# Design review of a minibinder against a bacterial peroxiredoxin

The binder covers a largely hydrophobic surface of a bacterial peroxiredoxin, formed by strands and neighbouring helices and edged by loops that carry polar groups. The starting design, 66 residues long, meets this surface with two helices and the loop between them.

Target sequence: MEQTKKPYRYCIFLHSGSYDRVFQAMSISNVVLATGGEVHIFFSYGALRRLVKGRTDDAVIEGEPAFFKAEIEKNIARGTIDSITEMIDMARRFGRFRIYACTGSMAILNIARDELIDAVDQSMGLVSFLQLVKDADQVLYI

Starting binder sequence: GKEELERKLEYAKKAVAQRIALEEFVRESEFKNEKVKEAVLQIVRGMREYDEELVKKLEEEIRALS

Predicted complex (target, then binder):
């Protein structure tokens, strides 16, 4: 059978802003993209903070002591792990990766569009994101 | 202060109502993959539960100021 031209669609609901959770979401995204799929990722609440300029790589794991911050920063500096920014940059090079900022969360958290990193493709509400999800092959909640 | 907490409470209550309506919208919608639809329903319920906990927490904080 000939391969269809429509890429396999993952839609990710990213709620947690914890470094380990966001790292996992980006790792999954890069694997999906590298294998020919497409990724639409919706950042809400805690995760939305990662889209604020200067906050993307904050080495914070929710509920963990501050010493994990130093270990994460050290390993990023050594090159043993990628930063979230580096993983976003890698994902964007595939051209099938889209980042969406939740407008509801922006309103609750008092975050303006001009505070967001340039990598954000669009701000939208959950109902609008669900139009993309209706055609998804896989959905994840992180 | 108290006024800010009351504004946040208003938004959280509105969010709960919106999640209830959203769940019905999802049920009535056609999805390419029925397993995805089931997962989305669970996600929306989880969002509602999160917002309900936020309402409860904000109400407690406001009461503590009176």

The binder's first helix lies along target Ile108, Leu126 and Leu130, and its loop passes over target Val133 to Asp137. Its second helix crosses the strand residues Phe13, Val139 and Tyr141 of the target and reaches target His15 and Tyr45.

All structures here are computed, and every effect on binding is a judgement drawn from a model's assessment of the interface, not a measurement. Each candidate changes the binder and is compared with the current lead, initially the starting design.

## Ala39Gln

Ala39, in the binder's second helix, only grazes target Val139. When introduced into this binder, Ala39Gln has no appreciable predicted effect on binding. The longer glutamine does rest against Val139, but that contact apparently adds too little here, and the starting design remains the lead.

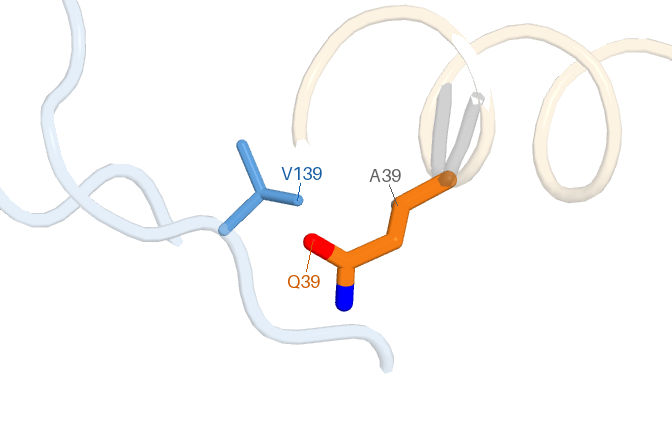
Ala39Gln beside target Val139, with the old side chain in gray, the new one in orange and target residues in blue. These views use one predicted model apiece and draw its polar contacts as dashes; some don't hold up in repeat predictions, and the text doesn't count them.

## Leu22Ile, Val36Arg and Ile43Glu

Leu22 in the first helix lies against target Leu126 and Leu130. In the second helix, Val36 meets target Val139, and Ile43 sits on target Phe13 and Tyr141. What these changes do, basically, is sharply reduce predicted binding, and they are dropped.

The model cannot place this candidate reliably, so its contacts are unknown. Putting two charges where hydrocarbon side chains cover hydrophobic surface is a plausible cause, though a contribution from Leu22Ile cannot be excluded.

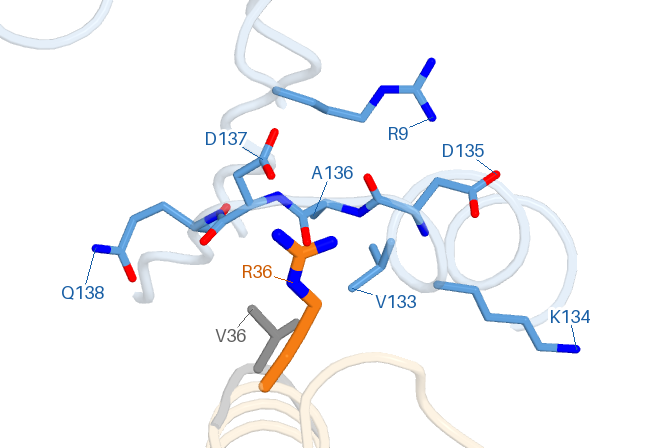
Val36Arg, with the candidate laid onto the earlier design's pose, near target Arg9 and Val133 through Gln138.

## Gln18Glu

Gln18, in the first helix, has no consistent contact with the target. Against the target, Gln18Glu makes for an essentially unchanged binder in the prediction. The glutamate finds no lasting partner either, which probably explains the indifference. The lead keeps its glutamine.

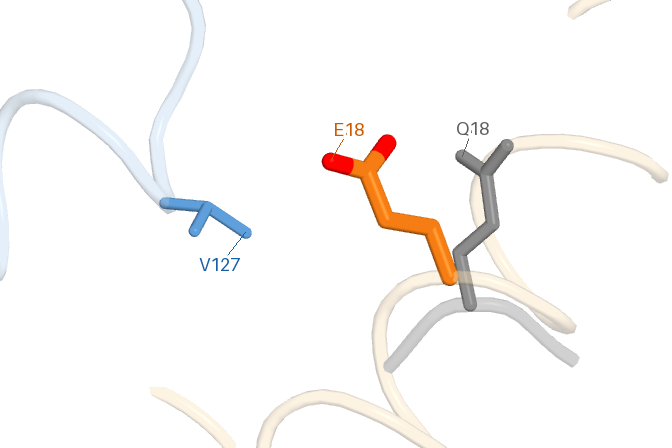
Gln18Glu shown with target Val127.

## Ala12Val, Gly46Ala and Tyr50Phe

Neither Ala12 in the first helix nor Gly46 in the second reliably touches the target, while Tyr50 lies against target His15 and Tyr45. With these three changes, the predicted affinity rises, and the candidate becomes the current lead.

Val12 now reaches target Ile108, and both Ala46 and the binder's Met47 meet target Tyr141. Phe50 keeps the tyrosine's partners without its hydroxyl. Small additions of hydrocarbon seem to fill out the interface, although no single change can be credited.

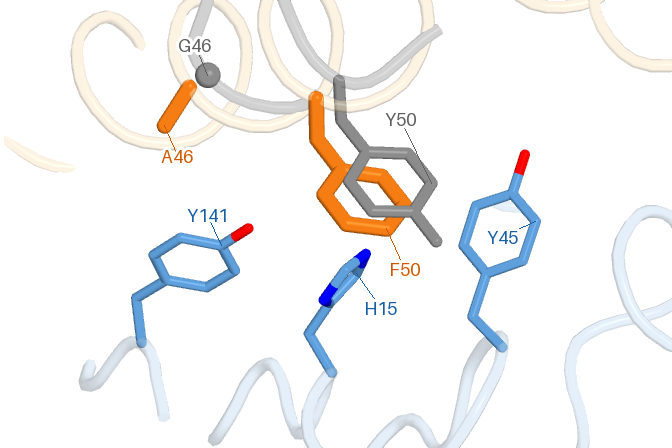
Tyr50Phe and Gly46Ala with target His15, Tyr45 and Tyr141.

## Ala21Glu

Ala21 is a first-helix residue with no regular partner on the target. Relative to the current lead, Ala21Glu is predicted to be beneficial for binding, and it is carried forward. The glutamate makes no stable contact either, so the contacts do not explain the gain.

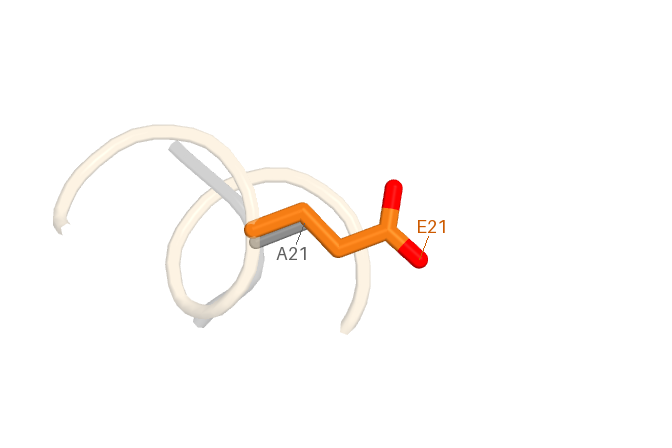
Ala21Glu, with no target residue close enough to be drawn.

## Ala39Gln on the updated lead

Ala39 still only brushes target Val139, but the binder now carries four other changes. It seems from the model that this Ala39Gln candidate binds more strongly than the current lead, which it replaces.

Gln39 packs against Val139, as it did when the change was neutral. The value of this contact may depend on how the rest of the binder is seated, so a neutral change can be worth revisiting.

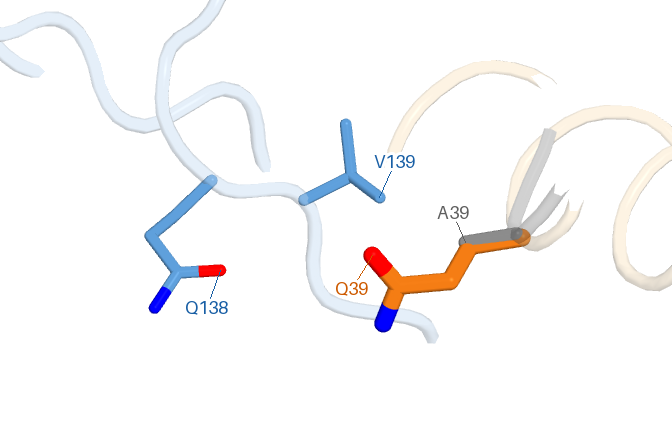
Ala39Gln beside target Gln138 and Val139.

## Gln18Glu, Arg19Lys and Leu22Gly

All three positions are in the first helix. Gln18 has no dependable contact, Arg19 lies on target Leu126, and Leu22 now meets target Leu126 and Val127. When introduced into this binder, the changes greatly improve predicted binding, and all three enter the lead.

Glu18 packs against target Leu126 and hydrogen bonds to its backbone, while Lys19 keeps the arginine's contact. Gly22 only skims target Val127 and Leu130, but its neighbours gain: binder Glu21 and Phe25 reach target Val127, and Phe25 also meets target Gln131.

Removing the leucine may let the helix settle closer, bringing the carboxylate to the start of a target helix, where exposed backbone NH groups typically welcome one. That would fit Gln18Glu doing nothing earlier with Leu22 present, but the changes are not separated here.

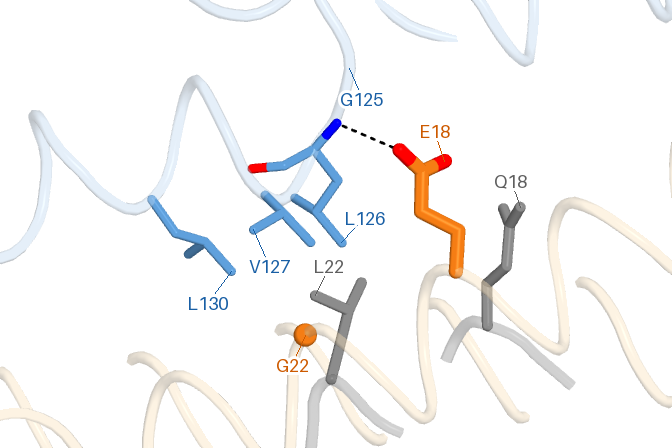
Leu22Gly and Gln18Glu with target Gly125, Leu126, Val127 and Leu130.

## Lys19Phe

Lys19 rests against target Leu126. What Lys19Phe does, basically, is reduce computed binding, so the lysine stays. Phe19 still touches Leu126, but binder Met47 loses its contact with that residue. A rigid ring may crowd a spot that the flexible chains of lysine and arginine can share.

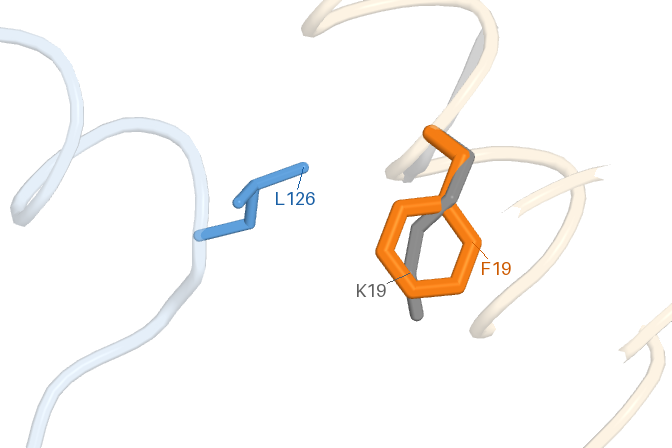
Lys19Phe beside target Leu126.

## Asn33Leu, Val36Met and Phe50Gln

Asn33 in the loop lightly touches target Ala136 and Asp137. Val36 covers target Val139, and Phe50 lies against target His15 and Tyr45. Against the target, these changes make for a much worse predicted binder, and none is kept.

No trustworthy pose emerges. Losing the ring at position 50 while disturbing the start of the second helix could loosen two separate parts of the interface, but this is inference from the lead's structure.

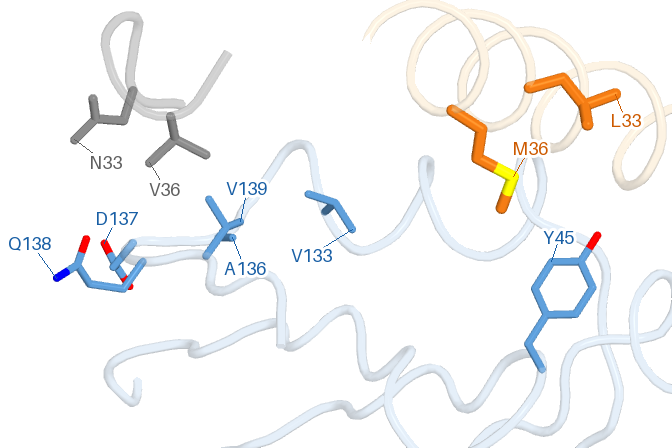
Val36Met and Asn33Leu, with the candidate laid onto the earlier design's pose, near target Tyr45, Val133 and Ala136 through Val139.

## Val36Ala, Met47Lys and Phe50Lys

Along the second helix, Val36 meets target Val139, Met47 meets target Leu126 and Tyr141, and Phe50 meets target His15 and Tyr45. With these changes, the modelled affinity falls, and the lead stands.

Ala36 hardly reaches Val139, and Lys50 only brushes target His15 and Tyr141. Lys47 keeps Tyr141 and hydrogen bonds to target Ser44, but leaves Leu126. Binder Asn33 and Gln39 gain hydrogen bonds to the target backbone, while Phe25, Ser29 and Ile43 each lose a contact. The new polar bonds apparently cannot repay the lost packing.

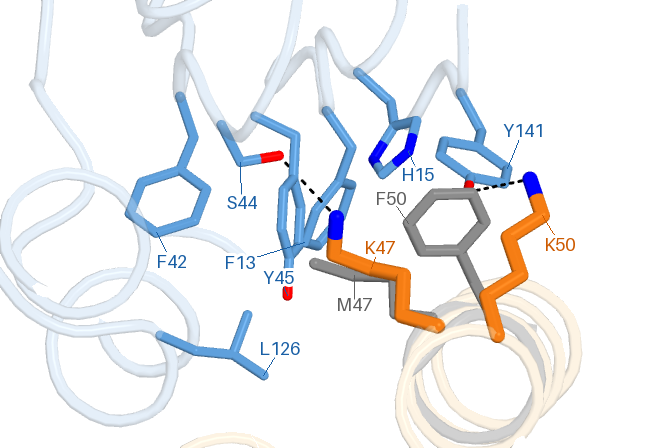
Met47Lys and Phe50Lys among target Phe13, His15, Phe42, Ser44, Tyr45, Leu126 and Tyr141.

## Lys32Leu

Lys32, in the loop, makes a backbone-to-backbone hydrogen bond with target Lys134, lies against target Asp135 and forms a salt bridge with target Asp137. Relative to the current lead, Lys32Leu is predicted to be neutral for binding, and it is not adopted.

Leucine preserves the backbone bond and the packing but gives up the salt bridge. That charge pair therefore seems to contribute little, as is common where water competes for the charges.

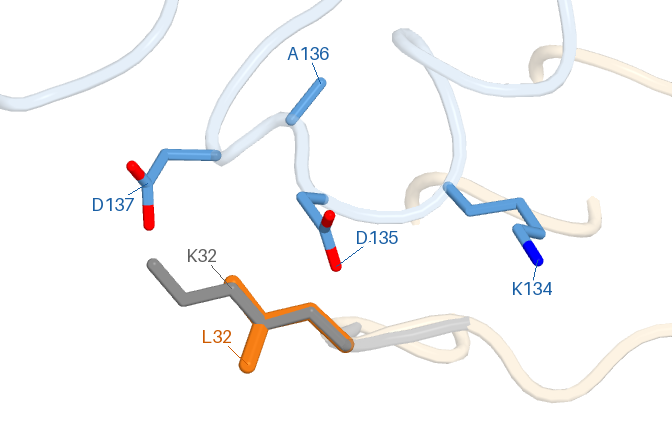
Lys32Leu beside target Lys134, Asp135, Ala136 and Asp137.

## Glu30Asp, Val36Trp and Gln39Glu

Glu30 in the loop makes glancing contact with target Lys134, while Val36 and Gln39 both rest on target Val139. It seems from the prediction that this candidate binds less strongly than the current lead, so it is set aside.

Asp30 behaves much like the glutamate. Trp36 spreads over target Asp137, Gln138 and Val139 and hydrogen bonds to the Asp137 backbone. However, binder Glu39 and Ile43 no longer hold Val139, and binder Ser29 leaves Lys134. The large ring may prop the helix away, or the charge at position 39 may suit Val139 poorly.

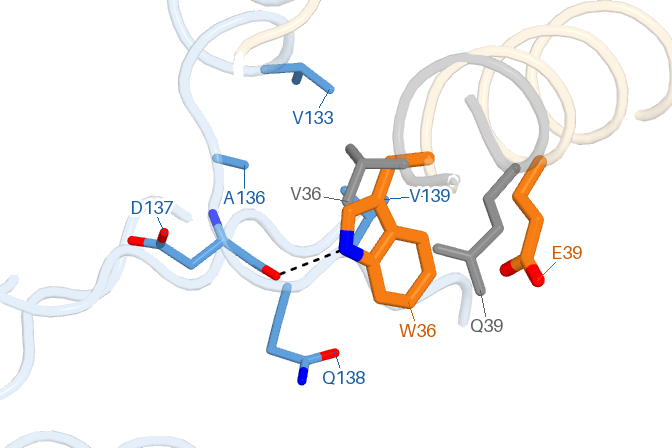
Val36Trp and Gln39Glu with target Val133 and Ala136 through Val139.

## Phe31Trp

Phe31 in the loop lies against target Val133 and Lys134. When introduced into this binder, Phe31Trp has no clear effect on modelled binding, and the lead keeps phenylalanine.

Tryptophan retains both partners. Binder Val40 gains target Phe13, while binder Phe25 loses target Val127 and Ser29 loses target Lys134. The site appears to accept either ring, with the small shifts roughly cancelling.

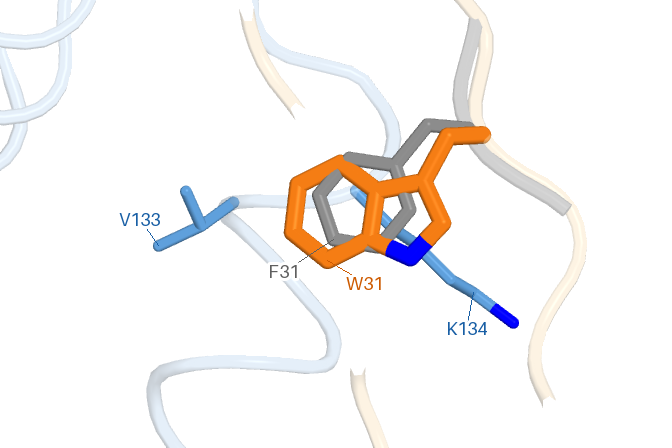
Phe31Trp against target Val133 and Lys134.

## Lys8Met

Lys8, early in the first helix, hydrogen bonds to the backbone of target Ile108. What Lys8Met does, basically, is leave predicted binding as it was, and the lead is unchanged.

Methionine cannot supply that bond and scarcely touches Ile108, while binder Arg7 picks up target Asn110. This peripheral bond seems dispensable, or is offset by the new contact.

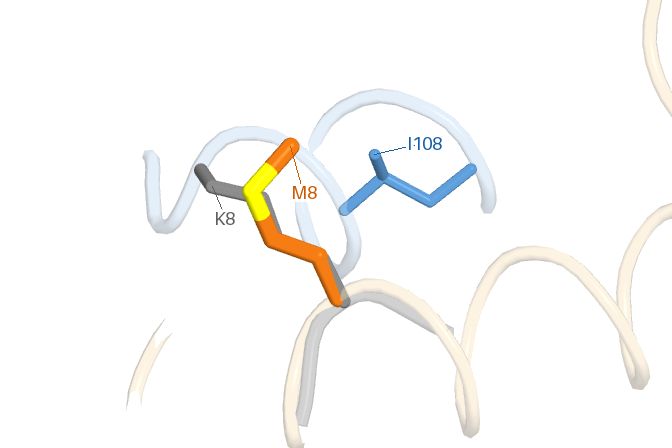
Lys8Met beside target Ile108.

## Arg7Tyr, Glu21Gln and Gly22Met

In the first helix, Arg7 hydrogen bonds to the backbone of target Ala107, Glu21 lies on target Val127, and Gly22 skims target Val127 and Leu130. Against the target, these changes make for a worse binder in the model, and they are discarded.

Tyr7 keeps the backbone bond, and Met22 packs against target Leu126, Val127 and Leu130. Yet binder Glu18 loses both its hydrogen bond and its packing with Leu126, and binder Gln21 and Phe25 lose Val127. This largely reverses the gains that accompanied Leu22Gly, suggesting that bulk at position 22 holds the helix off the surface, though Glu21Gln may contribute too.

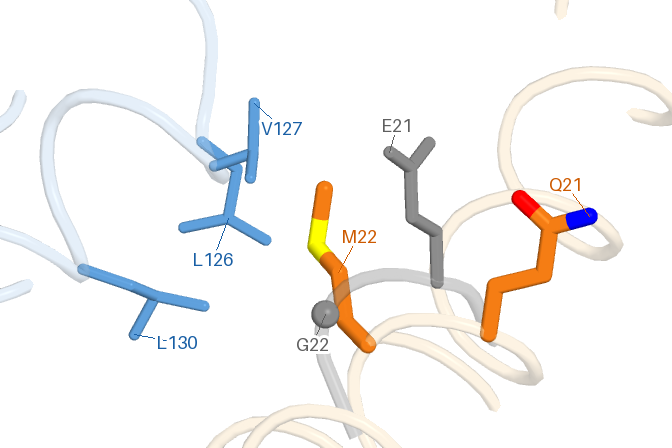
Gly22Met and Glu21Gln with target Leu126, Val127 and Leu130.

## Phe31Leu, Lys32Gly and Val44Met

Phe31 covers target Val133 and Lys134. Lys32 has its backbone bond to Lys134 and its contacts with target Asp135 and Asp137, and Val44 in the second helix touches target Leu130. With these changes, the expected affinity falls, so the lead stays.

Leu31 keeps only Lys134, and Gly32 loses the backbone bond, barely reaching that residue. Met44 extends to target Phe13 and Leu126 as well as Leu130, but binder Met47 loses Leu126 and Ser29 loses Lys134. A more flexible, less anchored loop is a likely cause, and crowding by Met44 is another possibility.

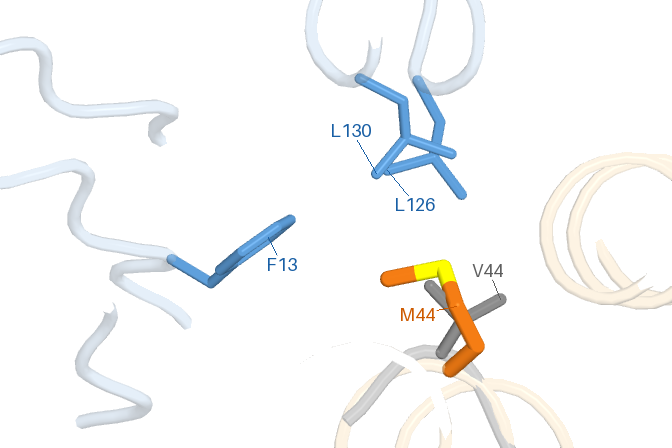
Val44Met with target Phe13, Leu126 and Leu130.

## The resulting design

The best design overall is the lead established by Gln18Glu, Arg19Lys and Leu22Gly, which also carries Ala12Val, Ala21Glu, Ala39Gln, Gly46Ala and Tyr50Phe. It is predicted to bind far better than the starting design, with a confidently modelled interface.

Final binder sequence: GKEELERKLEYVKKAVAEKIEGEEFVRESEFKNEKVKEQVLQIVRAMREFDEELVKKLEEEIRALS

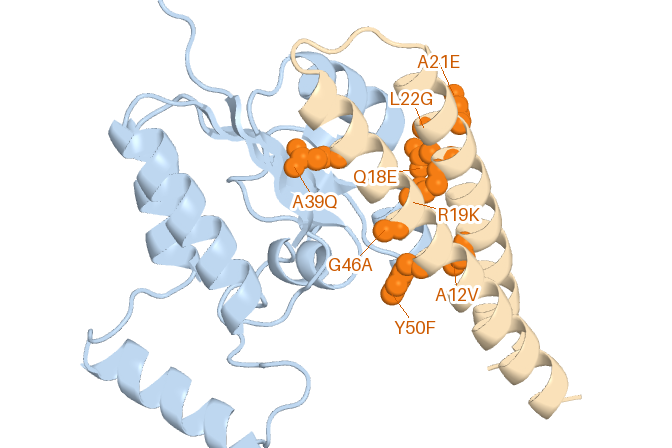
The whole final complex, with the target in pale blue, the binder in pale orange and side chains that differ from the start as orange spheres.

## What this target wants from a binder

The predictions favor a hydrophobic second helix: Val36 on target Val139, Ile43 on target Phe13, Val139 and Tyr141, Met47 on target Leu126 and Tyr141, and an aromatic ring at position 50 on target His15 and Tyr45. Gln39 adds packing on Val139 in the improved background. Every candidate that replaces Val36 or puts a charge on this face fares worse, though always with other changes present.

On the first helix, the predictions favor close approach to target Leu126 and Val127, with glycine at 22, Glu18 bonding to the target backbone, a flexible chain at 19, and Glu21 and Phe25 packing alongside. Val12 adds hydrophobic cover on target Ile108. In the loop, they favor an aromatic residue at 31 and a residue at 32 that preserves the backbone bond to target Lys134. The Lys32 salt bridge and the Lys8 hydrogen bond each appear expendable.

The predictions argue against a ring at 19 and, less directly, against glycine at 32 and added bulk at 22 or 36, where a larger side chain gains contacts while its neighbours lose theirs.